# Seventeen variants of a nanobody against a leucine-rich repeat protein

The target is a leucine-rich repeat protein from *Paramoeba aestuarina*, and the binder is a nanobody whose residues are numbered sequentially along the chain shown.

Target sequence: MSQQTLMELFIKGMTNSGALTEIGDVDDFETWRGIQLNDSNDLVEIHWAYFDIGGSVALEWLPPTVESVALNNNFLIGSLDLSLLQSPLWHFDVSYNVFRGEIRLDRLPKSLRVLNVSKNKLDGSIDLEHLPAGLEALHLNGNSFEGIVCLNNLPEELVGLDLSENFFCGELDLTSLPPNIRHVHLYENSFSGVTDFSQLPPSLENFDISSTLVEGEATVKDDQDFTFPLAVTVNRN

Starting binder sequence: QVQLVESGGALVQPGGSLRLSCAASGFTNLIKAIRWYRQAPGKEREWVAGMEVGTGKTSYEDSVKGRFTISRDDARNTVYLQMNSLKPEDTAVYYCNVELYLPYWGQGTQVTVSS

Folding the sequences together gives this model.
Amino acid sequence: MSQQTLMELFIKGMTNSGALTEIGDVDDFETWRGIQLNDSNDLVEIHWAYFDIGGSVALEWLPPTVESVALNNNFLIGSLDLSLLQSPLWHFDVSYNVFRGEIRLDRLPKSLRVLNVSKNKLDGSIDLEHLPAGLEALHLNGNSFEGIVCLNNLPEELVGLDLSENFFCGELDLTSLPPNIRHVHLYENSFSGVTDFSQLPPSLENFDISSTLVEGEATVKDDQDFTFPLAVTVNRN
Amino acid sequence: QVQLVESGGALVQPGGSLRLSCAASGFTNLIKAIRWYRQAPGKEREWVAGMEVGTGKTSYEDSVKGRFTISRDDARNTVYLQMNSLKPEDTAVYYCNVELYLPYWGQGTQVTVSS
């Protein structure tokens, strides 16, 4: 199937698709805005952030050569079947849209380094124990995710994790965070229980677990940007 | 990956002006937000100004409003901080920060305001 046919199928359910095609030729996707081809004329990037597009996109027709997708800050709707994502995709950002339903993170492509589904209407529970080994950033914040999460099997390459502004609950084990993680946001959730903060990795630069029900004690250096709820006793060195 | 190099820091007299530059390379078409921070000797790093790339919306810390202007030049992949009516309390190392899928920092440039 030609790249032209795949792209036409990919956007078939989209509203305001004229934002992509108006200046060019709808029958020649190489003239569309926000795309990039490599030297072999394979489509490698789709960047349609802030395009005022709505409706749906059909992930099953995403060309298999695509390496980066940015659809953030639009009015896209529907569900997200992330099992349809394929290598060599390393970056997938659909943040700030109106996607709904549950997602699965256990069949992401091995090439994926960045996943951002923040600020949507997604719900259900999340399994963080089967993420791709090379994942560097995971943004799930600002949805309606719920249930318990396990942070003990996060990929070693993970640098940023944002679970904030959801309905996650239960107790957290923060004693096995990845060795190079720099940013962890857990705030505005229903996490609870006595939490051990004594084993946060030295790589951690920014940590926020405020507006939760966790309790405990933490020692924080003056150069650490760490934020805790009232029930955590904070000692500054 | 994204690399940021600040320049334009100098010694200036009170009331003077400077323009700081932050040259960006790498995945610059994925930048979502651009920020300037500063750190005075013995103090914590503080936010100074920001810009949301998609909307062009700018914001400023109260003490610099009306004196500082953040802008960008997409053709050169460069972000600017125009600083007018400089005061001794503006003396600091100024850092460029950008947000993609992770925050990235430059190495900083020294601004000194003294007579």

All structures and binding outcomes described here were computed by a model; none was measured in the laboratory.

1. The first variant joined two edits to the starting design, which was the current lead: L30→M in CDR1 and G54→V in CDR2. The predicted effect of L30→M/G54→V on binding was strongly detrimental, and the lead was kept. In the lead, the binder's L30 lay against H47, W90 and H91 of the target, while G54 made only a marginal contact with the target's Y50. In the variant, neither new residue could be placed reliably against the target. Methionine is more flexible than leucine and valine is bulkier than glycine, so either change may have disturbed the fit; the pair cannot be separated.

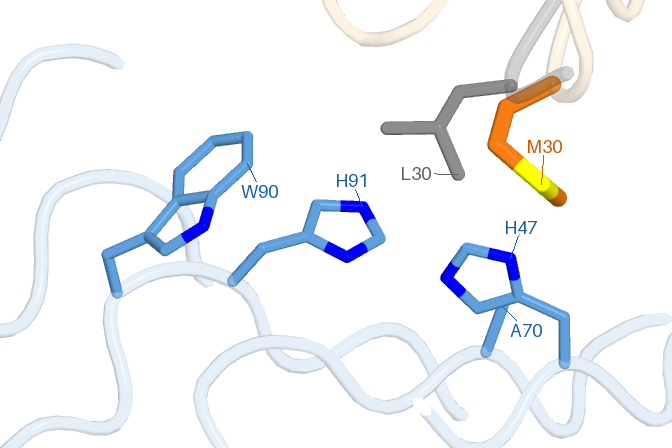
L30→M, with the variant laid onto the earlier design's pose: the old side chain is gray, the new one orange, and the target's residues, including H47, W90 and H91, are blue. Only one of the repeated predictions is pictured each time, with dashes for its possible hydrogen bonds; the text follows the consensus of the predictions, so the two can differ.

2. The second variant paired L30→V in CDR1 with Y101→L in CDR3. The interaction made by the L30→V/Y101→L variant was predicted to lose a great deal of strength against the current lead, which stayed in place. The binder's Y101 had rested on W90, V114 and A137 of the target, and its backbone had hydrogen-bonded to H139. L30 had covered H47, W90 and H91. No dependable contacts remained at either position. Leucine is greasy but has no aromatic ring to set against W90, which may have contributed, though the shortened residue 30 is an equally open explanation.

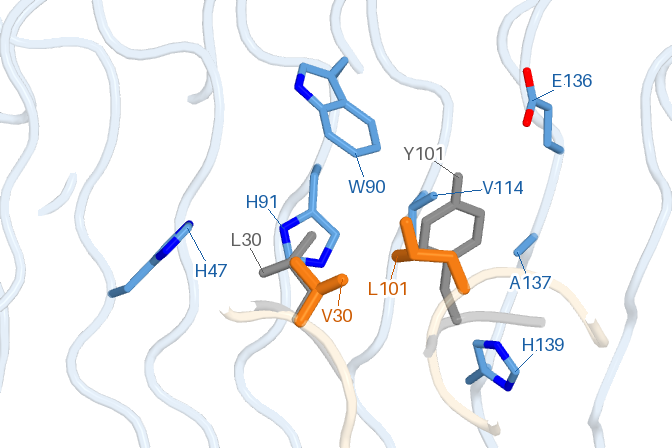
L30→V/Y101→L, with the variant laid onto the earlier design's pose, near the target's H47, W90, H91, V114, A137 and H139.

3. The third variant carried one edit in CDR3, L102→V. Note on L102→V: predicted binding went down sharply, and the lead did not change. The binder's L102 had sat against A137 and V159, two small nonpolar residues of the target. Valine is nonpolar too, but the model gave it no settled position there. Since only this residue changed, the loss belongs to it, and the likely reason is valine's shorter reach.

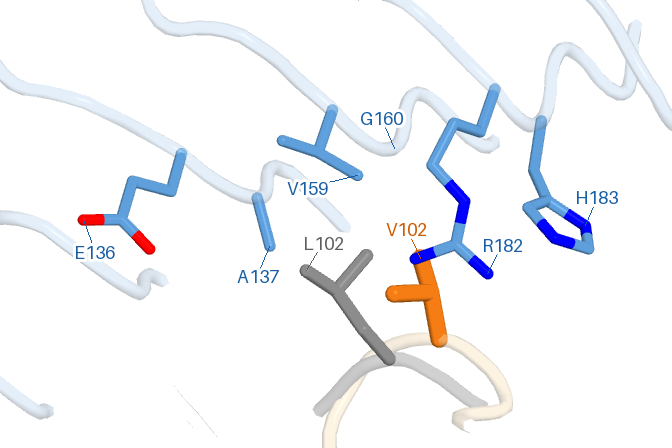
L102→V beside the target's A137, V159, G160 and H183.

4. The fourth variant carried E99→Y, near the start of CDR3. Judged against the current lead, E99→Y was predicted to confer much diminished binding to the target, so the lead was retained. In the lead, E99 had no steady contact with the target, and Y99 gained none that could be trusted. The edit swaps a negative charge for a bulky aromatic ring, but the contacts do not explain why that should cost so much.

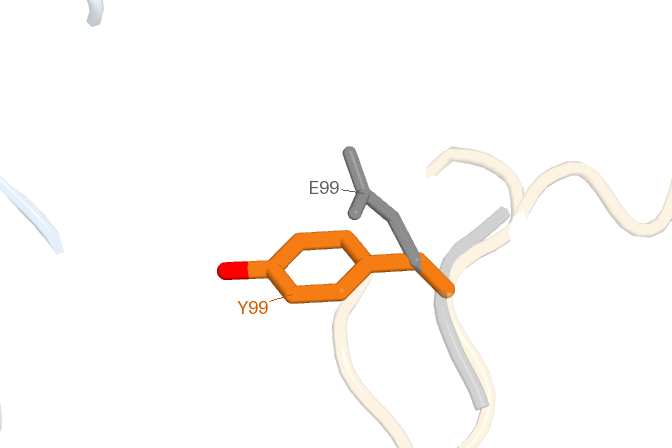
E99→Y, with the variant laid onto the earlier design's pose; no target residue is close enough to be drawn.

5. The fifth variant carried Y101→F in CDR3, a change that removes only a hydroxyl group. The predicted effect of Y101→F on binding was strongly detrimental, and the lead stood. Y101 had leaned on W90, V114 and A137 of the target, with its backbone hydrogen-bonded to H139. Phenylalanine keeps the ring, yet its placement was uncertain. The hydroxyl had no listed bond to the target, so the contacts leave this large loss unexplained.

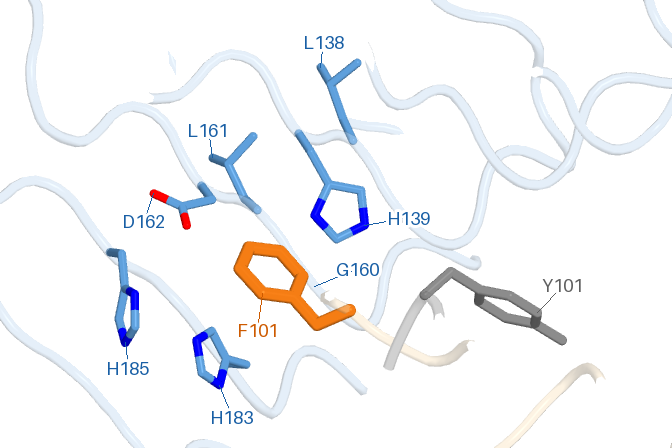
Y101→F, shown with the target's H139, G160, L161, D162 and H183.

6. The sixth variant combined N29→R in CDR1 with L102→F in CDR3. The interaction made by the N29→R/L102→F variant was predicted to be far weaker than that of the current lead, which was kept. The binder's N29 had hydrogen-bonded to the target's H47, and L102 had touched A137 and V159. Both sets of contacts became unreliable. Phenylalanine may be too large for the site that held leucine, but the arginine changed at the same time and could share the blame.

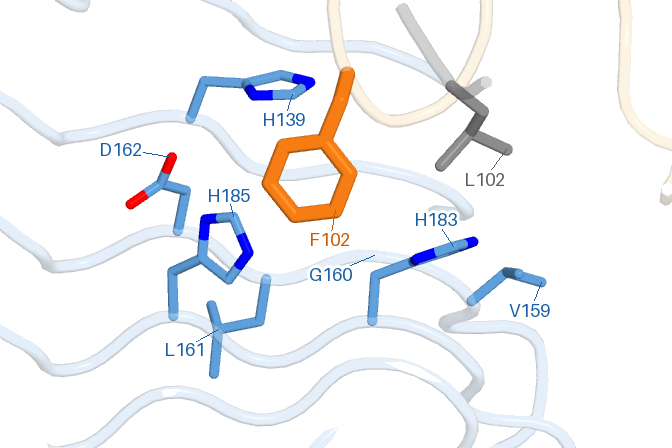
L102→F, shown with the target's H139, V159, G160, L161 and H183.

7. The seventh variant combined F27→M in CDR1 with Y101→N in CDR3. Note on F27→M/Y101→N: predicted binding went down sharply, leaving the lead unchanged. Both original residues had placed aromatic rings against the target's W90, and Y101 had also reached V114 and A137. Neither replacement has a ring, and neither was positioned with any certainty. Losing two aromatic partners of W90 at once is a plausible cause, although the share of each edit is unknown.

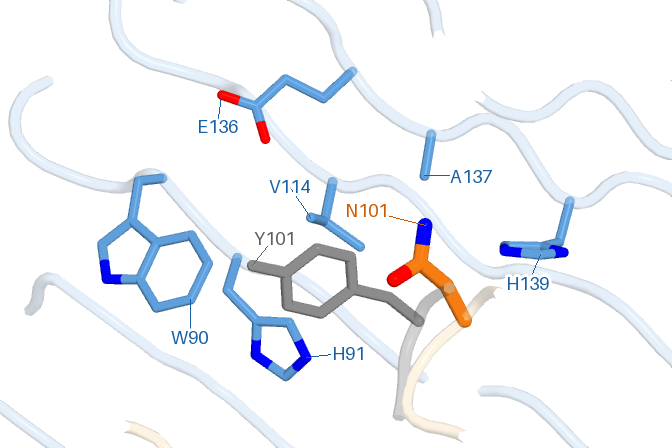
Y101→N, with the variant laid onto the earlier design's pose, near the target's W90, H91, V114, A137 and H139.

8. The eighth variant changed two neighbors in CDR3, Y101→T and L102→E. Judged against the current lead, Y101→T/L102→E was predicted to confer much diminished binding to the target, and the lead was not replaced. Y101 had covered W90, V114 and A137, and L102 had covered A137 and V159. Threonine is small and has no ring, while glutamate brings a negative charge to a nonpolar patch. Either could have undone the contacts, none of which survived with confidence.

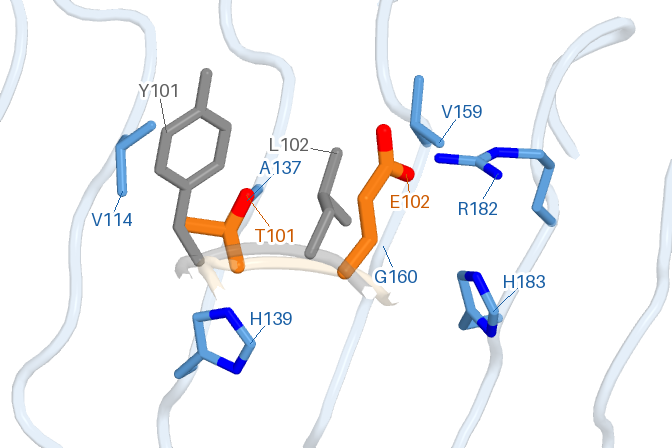
Y101→T/L102→E, with the variant laid onto the earlier design's pose, near the target's V114, A137, H139, V159 and H183.

9. The ninth variant carried L102→Y alone. The predicted effect of L102→Y on binding was strongly detrimental, so the lead remained. The leucine had rested on the target's A137 and V159, and the tyrosine found no trustworthy place there. Tyrosine is much larger than leucine and carries a polar hydroxyl, so it probably suits this small nonpolar patch poorly. Here the loss can be assigned to position 102.

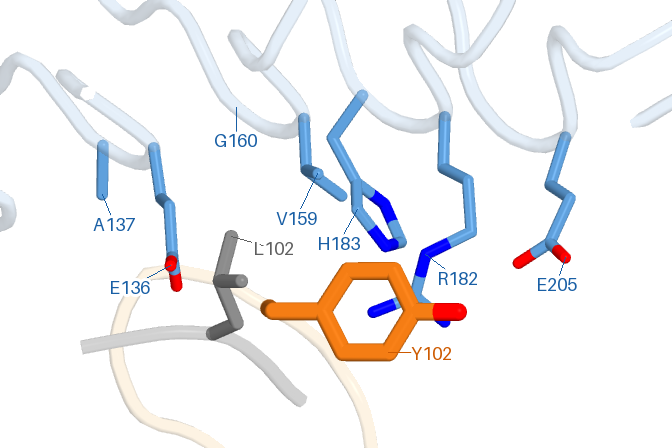
L102→Y, with the variant laid onto the earlier design's pose, near the target's A137, V159, G160, H183 and E205.

10. The tenth variant combined L102→I with P103→A, side by side in CDR3. The interaction made by the L102→I/P103→A variant was predicted to lose much of its strength against the current lead, which stayed as it was. L102 had contacted A137 and V159 of the target, and P103 had contacted H183. Isoleucine is as nonpolar as leucine but branched differently, and alanine is smaller and less rigid than proline. A change of shape may therefore be responsible, but the edits were not tested apart.

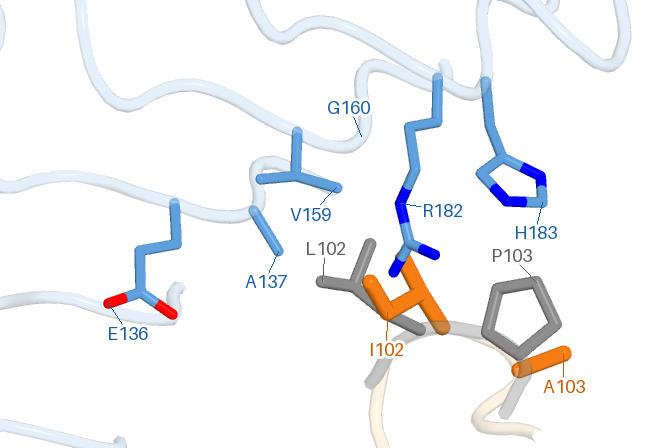
L102→I/P103→A beside the target's A137, V159, G160 and H183.

11. The eleventh variant carried Y101→R alone. Note on Y101→R: predicted binding went down sharply, and the lead was kept. The tyrosine had lain against W90, V114 and A137 of the target, with a backbone hydrogen bond to H139. The arginine was not confidently placed on any of them. It is long enough to reach, but it puts a charge where the lead had an aromatic ring, which likely suits the nonpolar V114 and A137 badly.

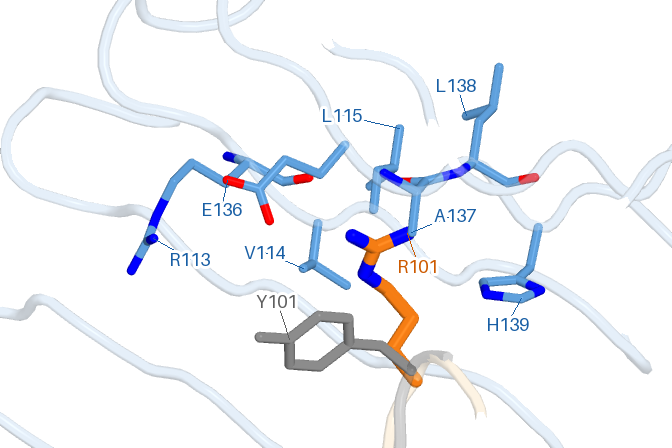
Y101→R, with the variant laid onto the earlier design's pose, near the target's R113, V114, A137 and H139.

12. The twelfth variant combined F27→L in CDR1 with P103→R in CDR3. Judged against the current lead, F27→L/P103→R was predicted to confer diminished binding to the target, and the lead held. F27 had stacked its bulk against the target's W90, and P103 had touched H183. Neither contact was reliably retained. Leucine lacks the ring that faced W90, and arginine exchanges a compact residue for a long charged one. Which mattered more cannot be told.

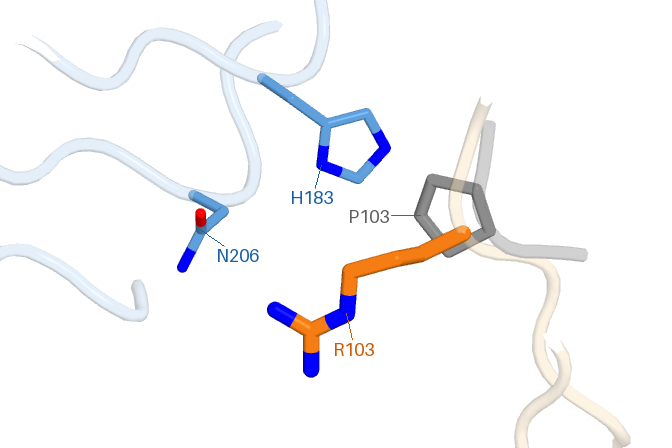
P103→R, shown with the target's H183 and N206.

13. The thirteenth variant combined N29→H in CDR1 with L102→R in CDR3. The predicted effect of N29→H/L102→R on binding was strongly detrimental, and the lead was unchanged. N29 had hydrogen-bonded to the target's H47, and L102 had sat on A137 and V159; afterwards neither position had a dependable contact. A charged arginine is a likely misfit for the nonpolar pair A137 and V159, though the histidine may also have contributed.

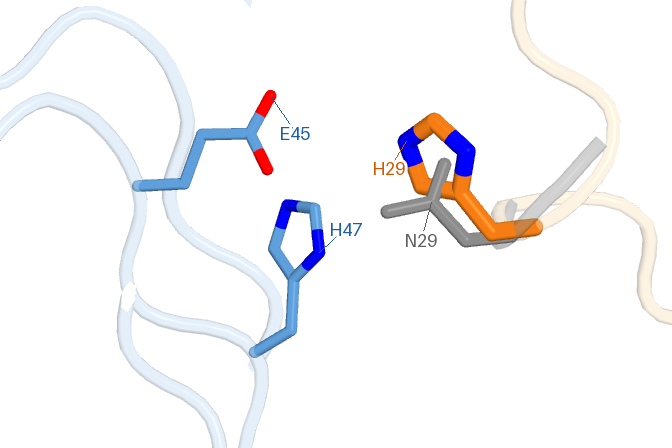
N29→H, with the variant laid onto the earlier design's pose, near the target's E45 and H47.

14. The fourteenth variant made two edits in CDR1, F27→Y and N29→K. The interaction made by the F27→Y/N29→K variant was predicted to gain strength over the current lead, and this variant became the new lead. Y27 kept the contact with the target's W90. K29 replaced a hydrogen bond to H47 with a salt bridge to E45, while still lying against H47. The opposite charges of lysine and E45 offer a reasonable explanation, but the tyrosine arrived in the same step and may deserve part of the credit.

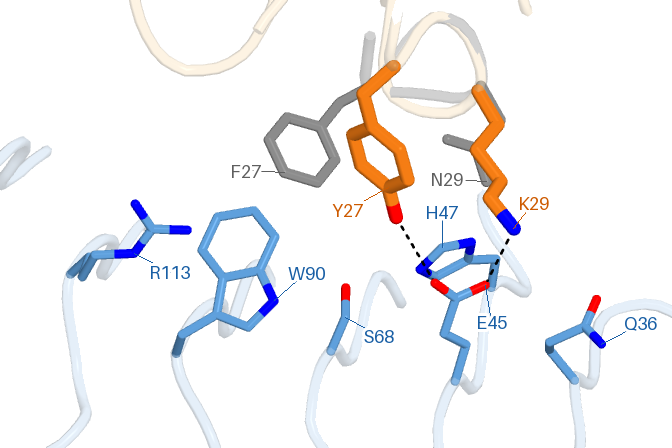
F27→Y/N29→K beside the target's E45, H47, S68 and W90.

15. The fifteenth variant, built on that new lead, combined K29→N, which restored the original asparagine in CDR1, with G54→F in CDR2. Note on K29→N/G54→F: predicted binding went up, and the variant became the current lead. N29 gave up the salt bridge but hydrogen-bonded to both E45 and H47 of the target. F54 settled against A49 and Y50, where glycine had made only a slight contact, although the neighboring T55 lost its own contact with Y50. The added aromatic surface beside Y50 probably helped, but the two edits were not separated.

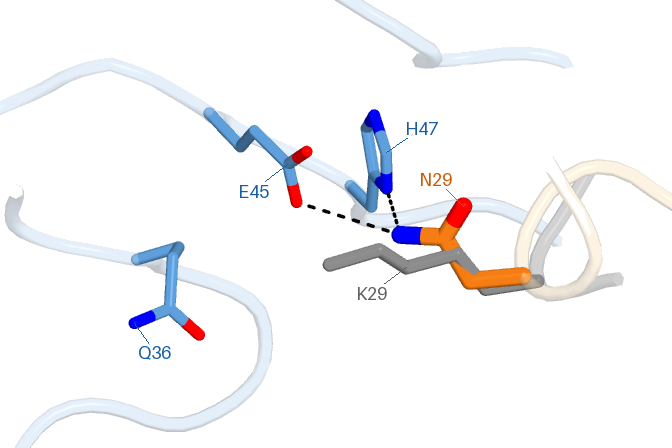
K29→N beside the target's Q36, E45 and H47.

16. The sixteenth variant carried Y101→W in CDR3. Judged against the current lead, Y101→W was predicted to confer improved binding to the target, and it was carried forward as the new lead. Y101 had been touching W90 and V114. W101 touched both and added H91 and A137, while the backbone hydrogen bond to H139 remained. T55 also regained its contact with Y50. As a single edit, this gain belongs to position 101, and tryptophan's larger aromatic surface is the likely reason.

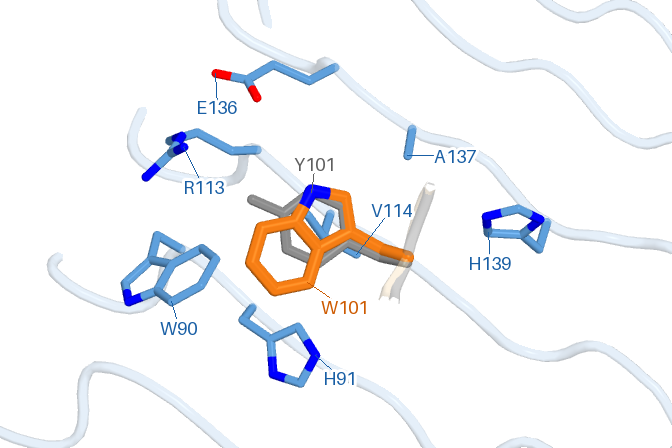
Y101→W beside the target's W90, H91, V114, A137 and H139.

17. The seventeenth variant combined K32→I in CDR1 with F54→I in CDR2. The predicted effect of K32→I/F54→I on binding was strongly detrimental, and the lead from the sixteenth trial was kept. K32 had formed a salt bridge with the target's D93, and F54 had rested on A49 and Y50. Neither isoleucine was placed with confidence. Isoleucine cannot pair with the charge of D93 and has no ring to offer Y50, so both changes plausibly hurt, in unknown proportions.

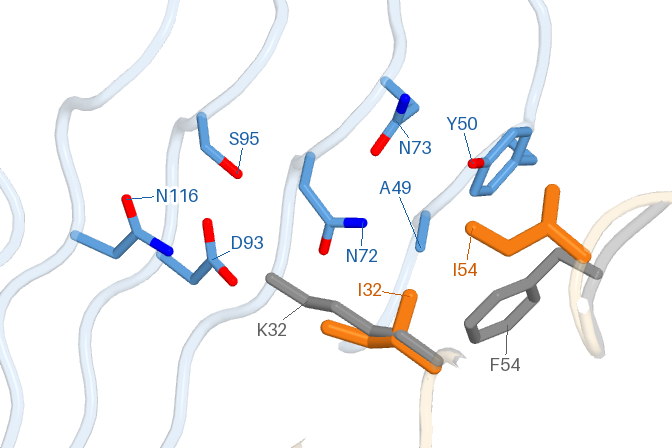
K32→I/F54→I, with the variant laid onto the earlier design's pose, near the target's A49, Y50, D93 and S95.

The best design overall was therefore the sixteenth variant, which differs from the starting binder by F27→Y/G54→F/Y101→W and was predicted to bind far better than it.

Final binder sequence: QVQLVESGGALVQPGGSLRLSCAASGYTNLIKAIRWYRQAPGKEREWVAGMEVFTGKTSYEDSVKGRFTISRDDARNTVYLQMNSLKPEDTAVYYCNVELWLPYWGQGTQVTVSS

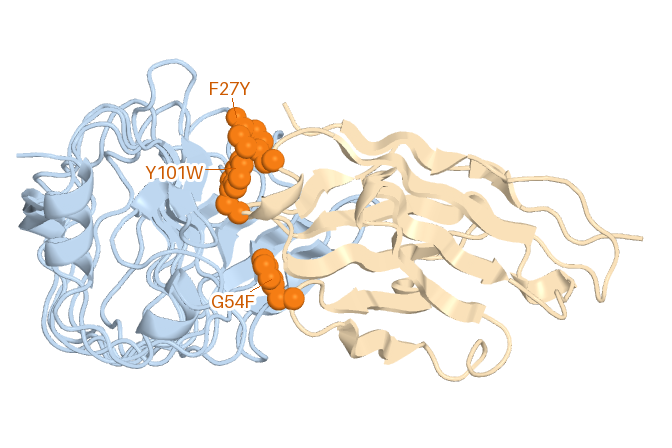
The whole final complex, with the target in pale blue, the binder in pale orange, and the side chains that differ from the start as orange spheres.

**What this target wants from a binder**

The predictions favor a broad aromatic residue at binder position 101, set against the target's W90, H91, V114 and A137. Tryptophan did best there, and tyrosine was the next best. Phenylalanine and arginine each failed alone, so a ring by itself is not enough; leucine, asparagine and threonine failed only in company with other edits.

Position 102 favors leucine, against A137 and V159. Valine and tyrosine failed as single edits, and isoleucine, phenylalanine, glutamate and arginine failed in pairs. Position 103 is best left as proline, facing H183, although its replacements were never tested alone. E99 is also best kept, for reasons the contacts do not show.

In CDR1, position 27 favors an aromatic residue against W90, with tyrosine present in every improved design. Position 29 suits a residue that can engage E45 and H47: asparagine and lysine both appeared in improved designs, while arginine and histidine were tried only beside losing changes at 102. Leucine at 30 and lysine at 32, the latter paired with D93, are worth keeping, though the evidence for each comes from paired edits.

In CDR2, phenylalanine at 54 appears to suit A49 and Y50 better than glycine, valine or isoleucine, again with the doubt that paired edits leave. Overall, the predictions advise against charge or lost bulk at the center of CDR3, and against giving up the positive charge that faces D93.